# Mutating a nanobody against acyl carrier protein

The target is acyl carrier protein from Bacteroidota: MEKFVNCFFELLDDTDKSLITSDTVFKELEEWTSILALSLIAMVDEVYDVTLDTDDIRDANKLEDLYRAIQQKM

The starting nanobody, numbered sequentially along its chain: ELQLVESGGGLVQAGGSLTVSCAASGRGFSKYNLGWSRQAPGKERELVAVILTKFGTSYADTVKGRFTISRDNAKNTLYLQMNSLKPEDTAMYYCAALRFRRLRFVYWGQGTQVTVSG

Computed backbone of the complex, before any changes:
């Protein structure tokens, strides 16, 4: 979890680290865009060696939900 | 630096097929994760398909089973094969290239228009 939150934070350029926790509703972040979604999929492949699909992103609300989806694919 | 130019857009009848392409110029194409986004009039730009450096793919539910993303690293070209086109697929289609870690390495094309008439 902590590693995932840090990796997610590293995708961002203009968001305060204090806003990025396991409880963050990532789709409400100002920086959330189609490009960030691409960045997220790429990061998960590089770090966890799994392919996060758009259903996993669509169904997730918090960063914690994304992490659980990643764990299910490992 | 990487520059991206989309092409292949056009007018097509519902149920038809179309391939859009994205030609990249610059170095290191094979090291970029690639994607297609689209923006219909009055809508937000949405991610449609992704192909990673390891060739893993991801698709939006609205296009799954109809669209196929592929890349040719030898030709520095990204493709999106679109089959069974519907009027709601009408949009400006944009390619994007990203090194995995940071938004500052994002490159974006100018777009190619796809119009699907019923």
């Amino acid at each position: 979890m902590e590693k995932f939150v840090n990796c997610f934070f590293e995708l961002l350029d203009d968001t305060d680290k204090s806003l990025i926790t396991s409880d963050t509703v990532f789709k409400e972040l100002e920086e959330w865009t189609s490009i960030l979604a691409l960045s997220l999929i790429a990061m998960v492949d590089e770090v966890y060696d799994v392919t996060l699909d758009t259903d996993d992103i669509r169904d997730a609300n918090k960063l914690e939900d994304l992490y659980r989806a990643i764990q299910q694919k490992m | 630096e990487l520059q991206l130019v989309e092409s292949g857009g056009g007018l097509v009848q519902a149920g038809g097929s179309l391939t859009v392409s994205c030609a990249a110029s610059g170095r290191g194409f094979s090291k970029y994760n690639l994607g297609w986004s689209r923006q219909a009039p009055g809508k937000e730009r949405e991610l449609v398909a992704v192909i990673l450096t390891k060739f893993g793919t991801s698709y939006a539910d609205t296009v799954k089973g109809r669209f196929t993303i592929s890349r040719d690293n030898a030709k520095n070209t990204l493709y999106l094969q679109m089959n069974s086109l519907k009027p709601e697929d009408t949009a400006m289609y944009y390619c994007a290239a990203l090194r995995f870690r940071r938004l500052r390495f994002v490159y974006w094309g100018q777009g190619t228009q796809v119009t699907v008439s019923g």

All structures here, and all judgements of whether a mutation strengthens, weakens or preserves binding, are computed rather than measured.

## Trial 1: p.Lys54Arg and p.Ser58Thr

What is the net effect on binding when the starting nanobody receives p.Lys54Arg and p.Ser58Thr?

Prediction: Essentially no net effect. In CDR2, arginine keeps the positive charge and the salt bridge to target Asp49. Binder Thr58 trades serine's hydrogen bond to the target's Thr54 backbone for contact with its Ile41 and Asp53. Neither mutation is kept.

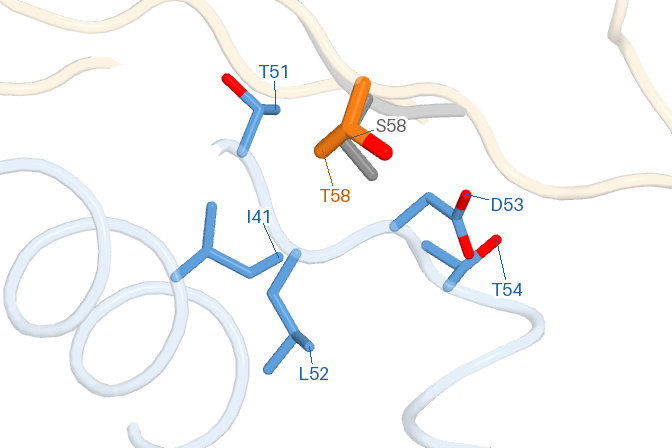
Binder p.Ser58Thr, with the old side chain gray, the new one orange, and target residues including Ile41, Asp53 and Thr54 blue. In every panel, a dashed line is a polar contact in that particular model; only those that persist from model to model count as bonds in the text.

## Trial 2: p.Ala96Trp and p.Phe100His

Evaluate p.Ala96Trp with p.Phe100His: better binder, worse binder, or equivalent?

Prediction: Worse binder, so the starting design stays. In CDR3, Ala96 only grazes target Ile35 and Leu38, while Phe100 rests against target Met43 and Glu46. The variant cannot be placed reliably; tryptophan may crowd the interface, or the more polar histidine may suit methionine less well.

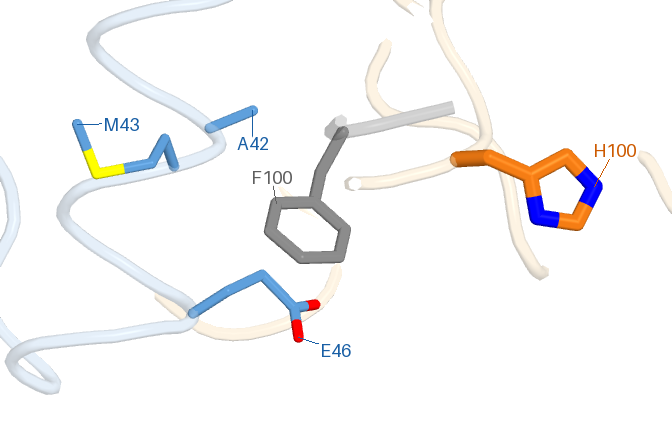
Binder p.Phe100His, laid onto the earlier design's pose, with target Ala42, Met43 and Glu46.

## Trial 3: p.Ser58Thr and p.Leu98Val

Would you expect p.Ser58Thr with p.Leu98Val to destabilise the complex?

Prediction: No, the complex is likely stabilised, and both mutations carry forward. Binder Thr58 touches target Asp53 and this time keeps the hydrogen bond to the target's Thr54 backbone. In CDR3, the shorter Val98 holds target Leu38 but gives up Ser39. Binder Phe100 gains target Val47, while binder Leu52 loses target Ala42. Valine may let CDR3 settle differently, though neither mutation is tested alone.

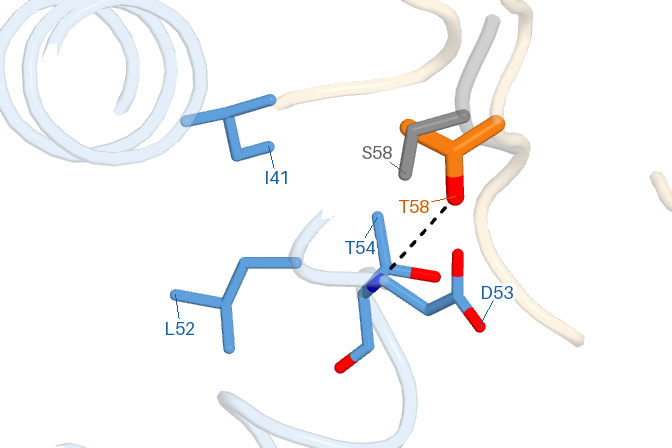
Binder p.Ser58Thr with target Ile41, Asp53 and Thr54.

## Trial 4: p.Val98Asn and p.Val106Ile

Do p.Val98Asn and p.Val106Ile affect how the nanobody binds the target?

Prediction: They seem to: binding weakens sharply, and both are dropped. In the best design so far, these CDR3 valines meet target Leu38 and Ile35, respectively. The variant has no dependable placement, but a polar amide is plausibly a poor partner for the greasy leucine.

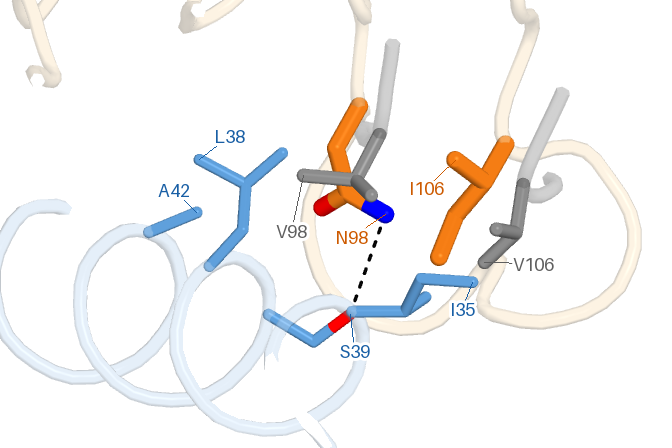
Binder p.Val98Asn and p.Val106Ile with target Ile35 and Leu38.

## Trial 5: p.Val98Asp and p.Phe100Met

Would ordering p.Val98Asp with p.Phe100Met give you a better binder than the best design so far?

Prediction: No, a far worse binder. Binder Val98 touches target Leu38, and Phe100 spans target Leu11, Met43, Glu46 and Val47. The replacements' contacts are uncertain. Burying a charge beside leucine is probably costly, and flexible methionine may not replace a broad aromatic ring.

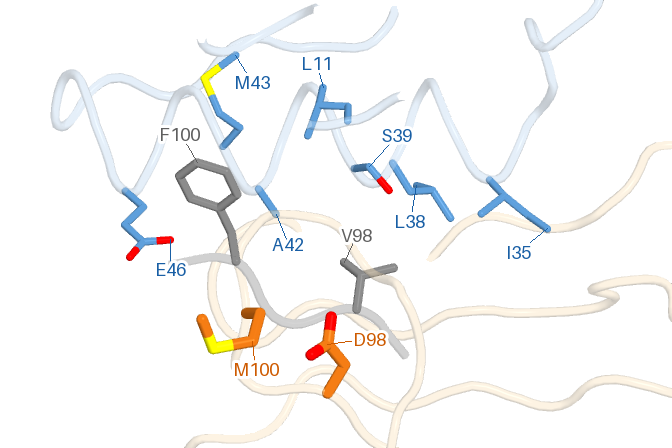
Binder p.Val98Asp and p.Phe100Met with target Leu11, Leu38 and Met43.

## Trial 6: p.Asn33Phe and p.Thr58Asn

Say we engineer p.Asn33Phe and p.Thr58Asn into the binder. Gain, loss, or no real change in binding?

Prediction: A large loss. Beforehand, Asn33 in CDR1 lies against target Ala42, while binder Thr58 touches target Asp53 and hydrogen-bonds to the Thr54 backbone. No trustworthy arrangement emerges afterwards. Phenylalanine may be too bulky here, although the CDR2 mutation could also contribute.

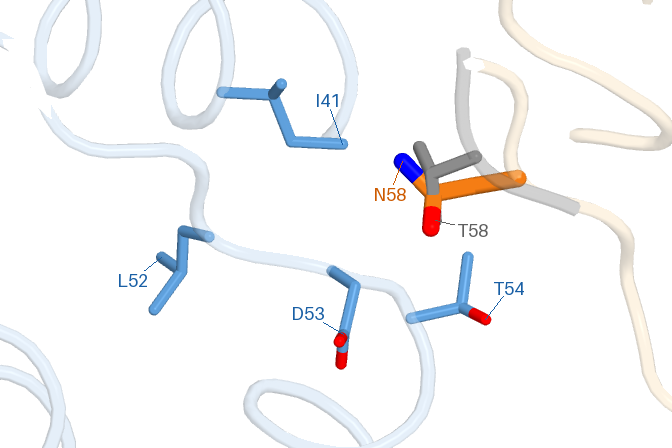
Binder p.Thr58Asn with target Ile41, Asp53 and Thr54.

## Trial 7: p.Arg104Tyr and p.Phe105Ala

What is the net effect on binding when the best design so far acquires p.Arg104Tyr and p.Phe105Ala?

Prediction: A net gain, and both CDR3 mutations are kept. Binder Arg104 touches target Leu11, hydrogen-bonds to its backbone and forms a salt bridge with target Asp13. Tyrosine gives up those polar links but stays against Leu11, and both touches and hydrogen-bonds to target Ser39. A ring tipped with a hydroxyl seems suited to this partly greasy, partly polar patch.

Binder Val98 also gains target Ala42, and binder Phe100 gains target Cys7 and Glu10. Binder position 105 makes no lasting contact before or after, but alanine could help by reshaping the loop.

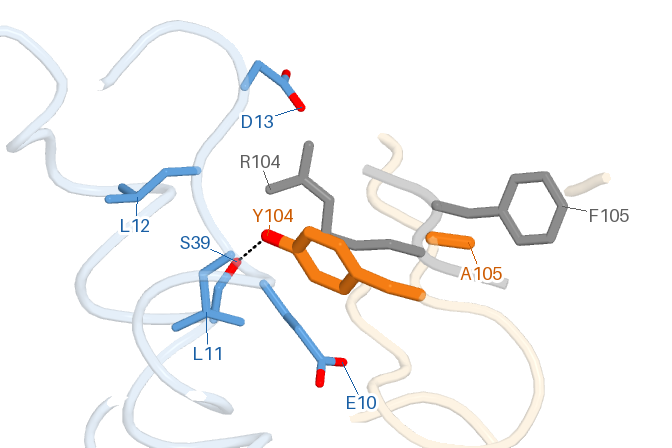
Binder p.Arg104Tyr and p.Phe105Ala with target Leu11, Asp13 and Ser39.

## Trial 8: p.Leu34Glu and p.Phe100Ile

Evaluate p.Leu34Glu with p.Phe100Ile: better binder, worse binder, or equivalent?

Prediction: Worse binder, so neither is kept. Binder Phe100 reaches target Cys7, Glu10, Leu11, Met43 and Val47, and its backbone hydrogen-bonds to Glu46. Isoleucine meets only target Ala42 and Glu46, suggesting that it cannot fill the same space. CDR1 position 34 merely brushes target Leu38 either way, though glutamate might disturb the nanobody's fold. Elsewhere, binder Leu52 and Val106 gain target Ile41 and Ile35, respectively, while binder Val98 loses Ala42.

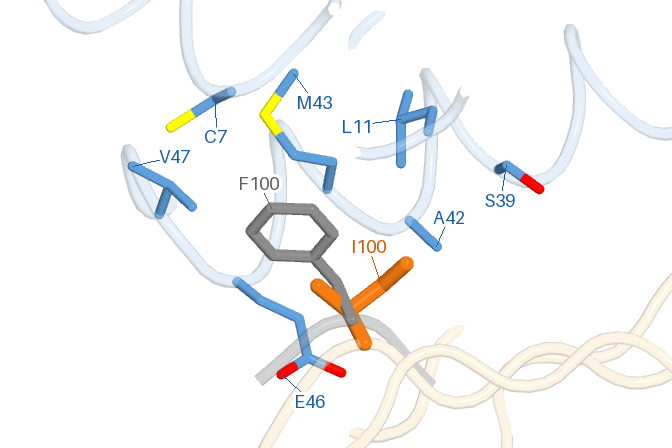
Binder p.Phe100Ile with target Cys7, Leu11, Met43, Glu46 and Val47.

## Trial 9: p.Thr58Pro and p.Val98Leu

Would you expect p.Thr58Pro with p.Val98Leu to destabilise the complex?

Prediction: Yes, it is likely greatly destabilised, and its geometry is uncertain. Binder Thr58 hydrogen-bonds to the target's Thr54 backbone, and Val98 nestles among target Leu38, Ser39 and Ala42. The starting design accommodates Leu98, so suspicion falls more on proline, which lacks a hydroxyl and constrains the backbone.

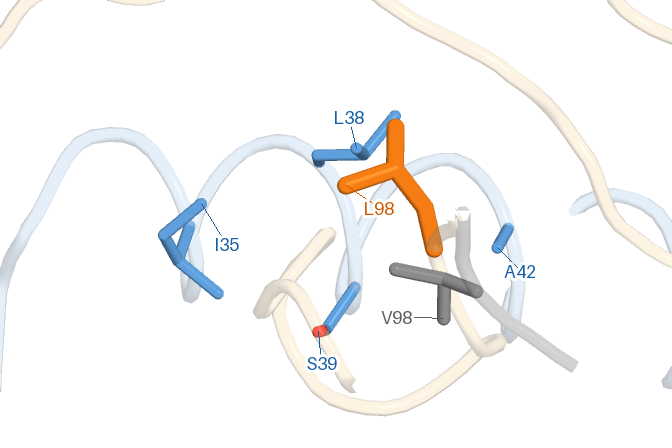
Binder p.Val98Leu, laid onto the earlier design's pose, with target Leu38, Ser39 and Ala42.

## Trial 10: p.Val50Ile and p.Val98Ser

Do p.Val50Ile and p.Val98Ser affect binding to the target?

Prediction: They seem to: binding weakens greatly. Val50 in CDR2 sits against target Leu38 and Ile41, and binder Val98 shares that leucine. With no credible model of the new contacts, either crowding by isoleucine or lost hydrophobic contact with serine could be responsible.

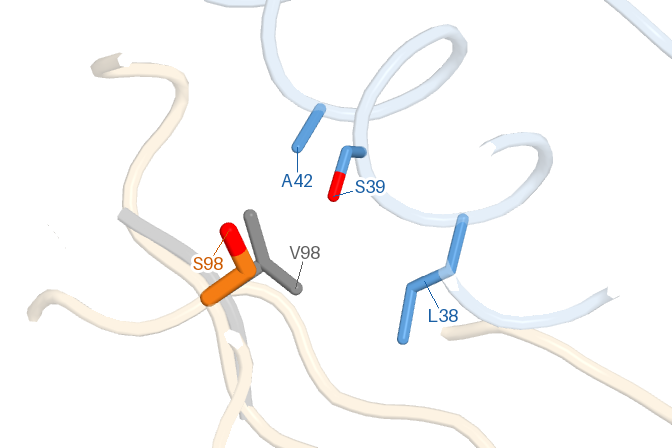
Binder p.Val98Ser, laid onto the earlier design's pose, with target Leu38, Ser39 and Ala42.

## Trial 11: p.Asn33Ser and p.Gly56Thr

Would ordering p.Asn33Ser with p.Gly56Thr give you a better binder than you have now?

Prediction: Yes, a better binder, which becomes the best design so far. Binder Ser33 stays against target Ala42 but lacks asparagine's hydrogen bond to Glu46. In CDR2, Thr56 reaches target Thr51, where glycine has no persistent contact. The added surface, the smaller CDR1 residue, or both may explain the gain.

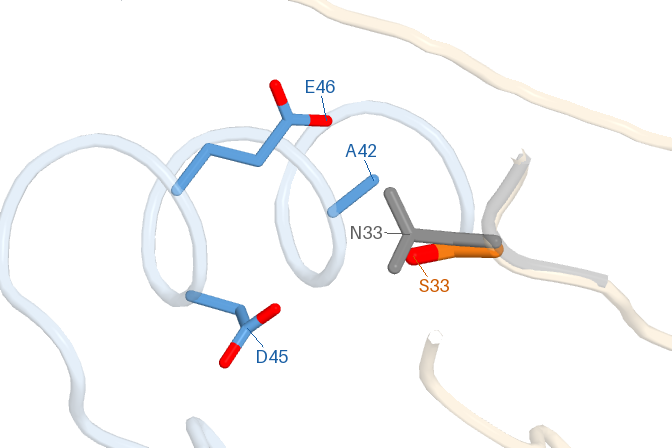
Binder p.Asn33Ser with target Ala42, Asp45 and Glu46.

## Trial 12: p.Tyr59Asp and p.Val106Met

Say we introduce p.Tyr59Asp and p.Val106Met. Gain, loss, or no real change in binding?

Prediction: Loss, and both are discarded. CDR2 position 59 keeps its backbone hydrogen bond to target Thr54, and binder Thr58 gains a bond to that residue. Binder Met106 leans on target Ile35, which valine only skims. These contacts do not explain the loss.

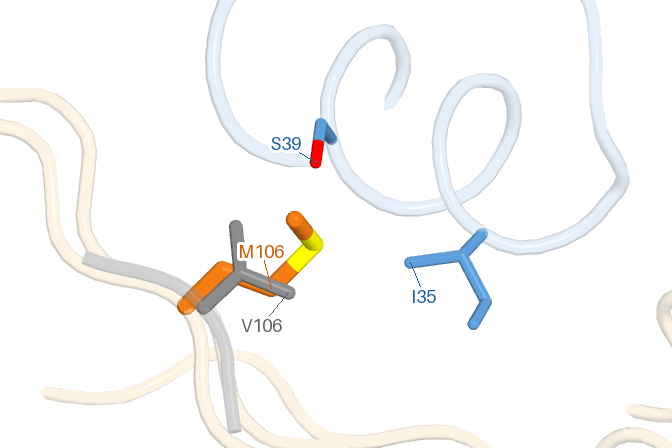
Binder p.Val106Met with target Ile35 and Ser39.

## Trial 13: p.Ser33Trp and p.Val98Met

What is the net effect on binding of adding p.Ser33Trp and p.Val98Met to the best design so far?

Prediction: A large net loss. Binder Ser33 and Val98 both adjoin target Ala42, with valine also meeting target Leu38 and Ser39. How the variant sits is unclear, but enlarging both side chains may overfill a snug part of the interface.

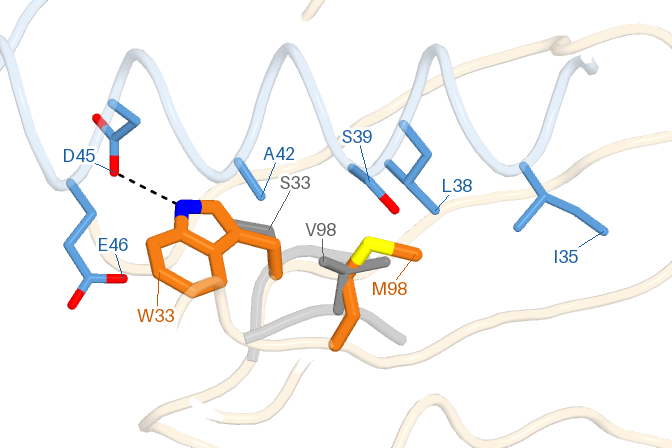
Binder p.Ser33Trp and p.Val98Met with target Leu38, Ser39 and Ala42.

## Trial 14: p.Tyr59Lys and p.Phe100Lys

Evaluate p.Tyr59Lys with p.Phe100Lys: better binder, worse binder, or equivalent?

Prediction: Worse binder. Binder Lys59 preserves the backbone bond to target Thr54, while Lys100 exchanges the ring's broad contacts for a salt bridge to target Glu10. Hydrogen bonds appear elsewhere to target Ser34, Asp53 and Thr54, but binder Ser33 and Val98 leave target Ala42, and binder Leu52 leaves target Thr51. The new polar links apparently cannot repay the lost packing.

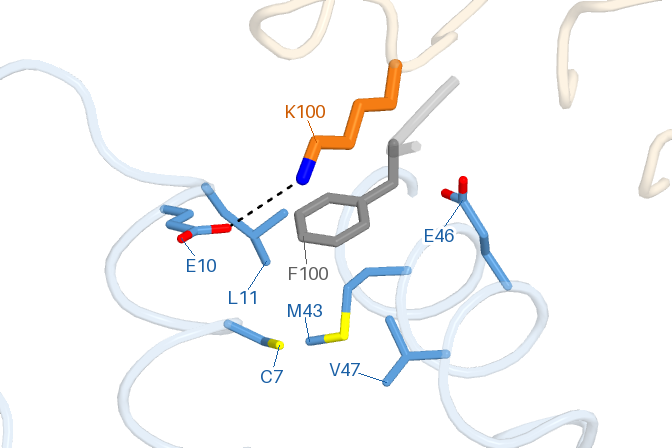
Binder p.Phe100Lys with target Glu10, Leu11, Met43 and Val47.

## Trial 15: p.Ser33Asn and p.Lys54Gln

Would you expect p.Ser33Asn with p.Lys54Gln to destabilise the complex?

Prediction: Yes, the complex is likely destabilised. Binder Asn33 keeps target Ala42 and regains its hydrogen bond to Glu46. Binder Lys54 forms salt bridges with target Asp45 and Asp49, whereas neutral glutamine only hydrogen-bonds to Asp45. Losing the charge probably matters, though reverting position 33 may also cost something.

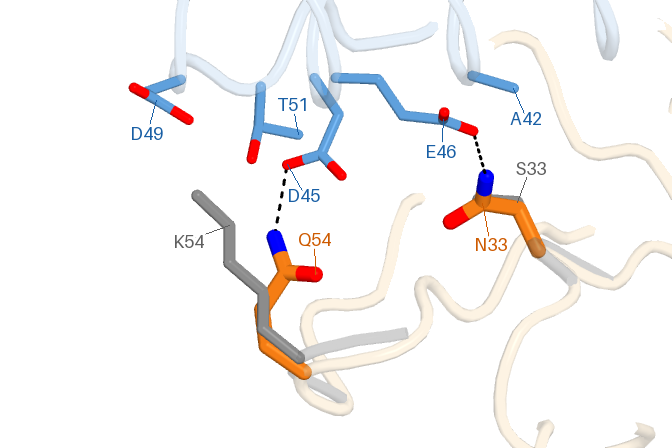
Binder p.Ser33Asn and p.Lys54Gln with target Asp45, Glu46 and Asp49.

## Trial 16: p.Tyr59Ser and p.Arg101Val

Do p.Tyr59Ser and p.Arg101Val affect how the nanobody binds?

Prediction: They don't appear to, and neither is adopted. Binder Ser59 retains the backbone hydrogen bond to target Thr54. In CDR3, Val101 loses arginine's side-chain bond to target Glu46, yet still touches that residue and bonds to it through its own backbone. Reliance on the main chain may explain this tolerance.

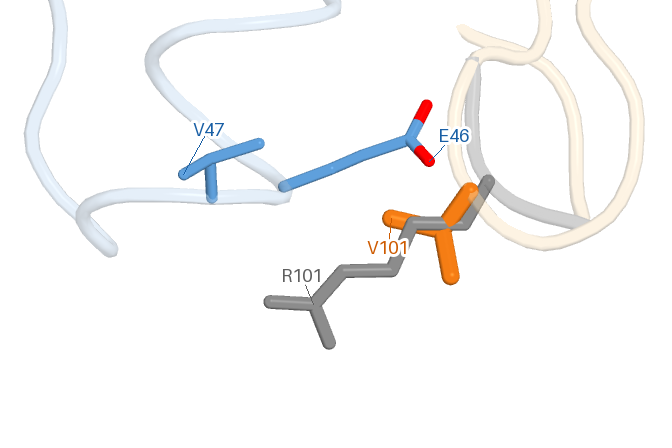
Binder p.Arg101Val with target Glu46 and Val47.

## Trial 17: p.Val50Arg and p.Lys54Asn

Would ordering p.Val50Arg with p.Lys54Asn give you a better binder?

Prediction: No, a much worse binder, with no convincing bound arrangement. Arginine puts a long, charged side chain where valine meets the target's hydrophobic Leu38 and Ile41. Asparagine removes the charge that pairs with target Asp45 and Asp49. Either could be damaging.

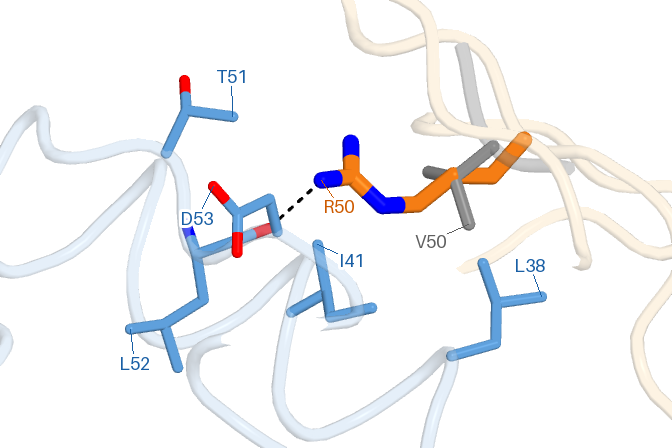
Binder p.Val50Arg with target Leu38 and Ile41.

## Trial 18: p.Leu52Phe and p.Tyr104Asn

Say we engineer in p.Leu52Phe and p.Tyr104Asn. Gain, loss, or no real change in binding?

Prediction: A large loss. In CDR2, Phe52 keeps leucine's contacts with target Asp45 and Thr51 and adds Ile41. Binder Asn104 still touches target Leu11 and bonds to the Glu10 backbone, but loses Ser39. Framework Arg45 gains target Ser34, while binder Ser33 and Thr56 lose target Ala42 and Thr51, respectively. This suggests a shifted fit, to which either mutation may contribute.

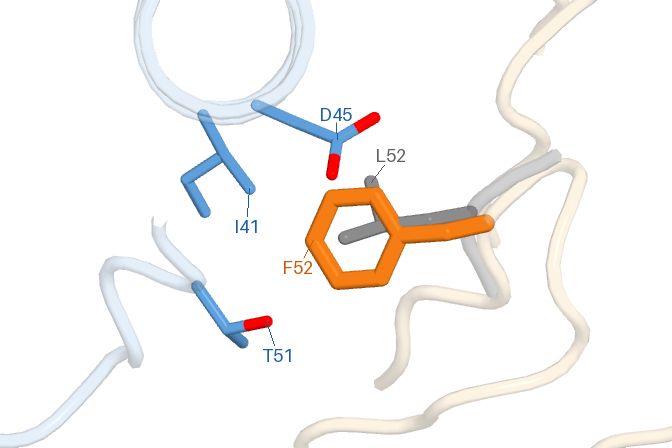
Binder p.Leu52Phe with target Ile41, Asp45 and Thr51.

## The resulting design and what the target wants

The best design overall comes from trial 11: ELQLVESGGGLVQAGGSLTVSCAASGRGFSKYSLGWSRQAPGKERELVAVILTKFTTTYADTVKGRFTISRDNAKNTLYLQMNSLKPEDTAMYYCAAVRFRRLYAVYWGQGTQVTVSG

It carries p.Asn33Ser, p.Gly56Thr, p.Ser58Thr, p.Leu98Val, p.Arg104Tyr and p.Phe105Ala. It is predicted to bind far better than the starting nanobody, with moderate confidence in the modelled interface.

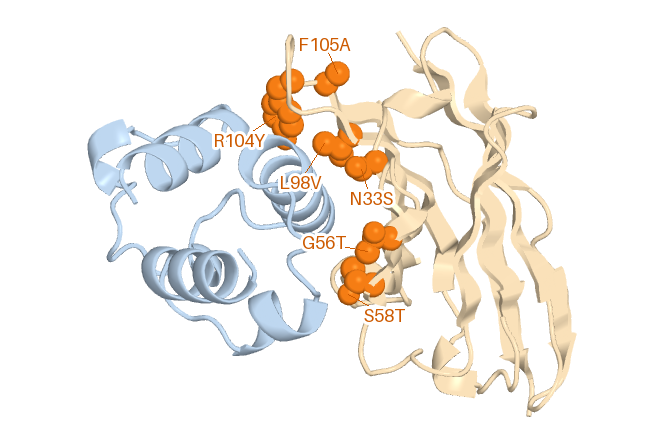
The final complex, with the target pale blue, the binder pale orange and side chains that differ from the start as orange spheres.

Because the mutations come in pairs, preferences at single positions are inferences. At the centre, the predictions favor compact hydrophobic residues, binder Val50 and Val98, around target Leu38, and a small residue such as Ser33 against target Ala42. In CDR3 they favor aromatic rings: Phe100 among target Cys7, Leu11, Met43 and Val47, and Tyr104, accompanied by Ala105, across target Leu11 and Ser39.

Along the target's acidic stretch, they favor a positive charge at binder position 54 facing target Asp45 and Asp49, and threonines at binder positions 56 and 58 beside target Thr51 to Thr54. Framework Asp61 and Lys64 form salt bridges with target Arg58 and Asp55, respectively, but remain untested. Binder positions 59 and 101 bond through their backbones and appear more tolerant, although both variants with a charge at 59 fare worse.

The predictions argue against bulky rings at binder position 33, polar or charged residues at 50 and 98, proline at 58, a neutral residue at 54, and giving up the rings at 100 and 104, even in exchange for a new salt bridge or hydrogen bond.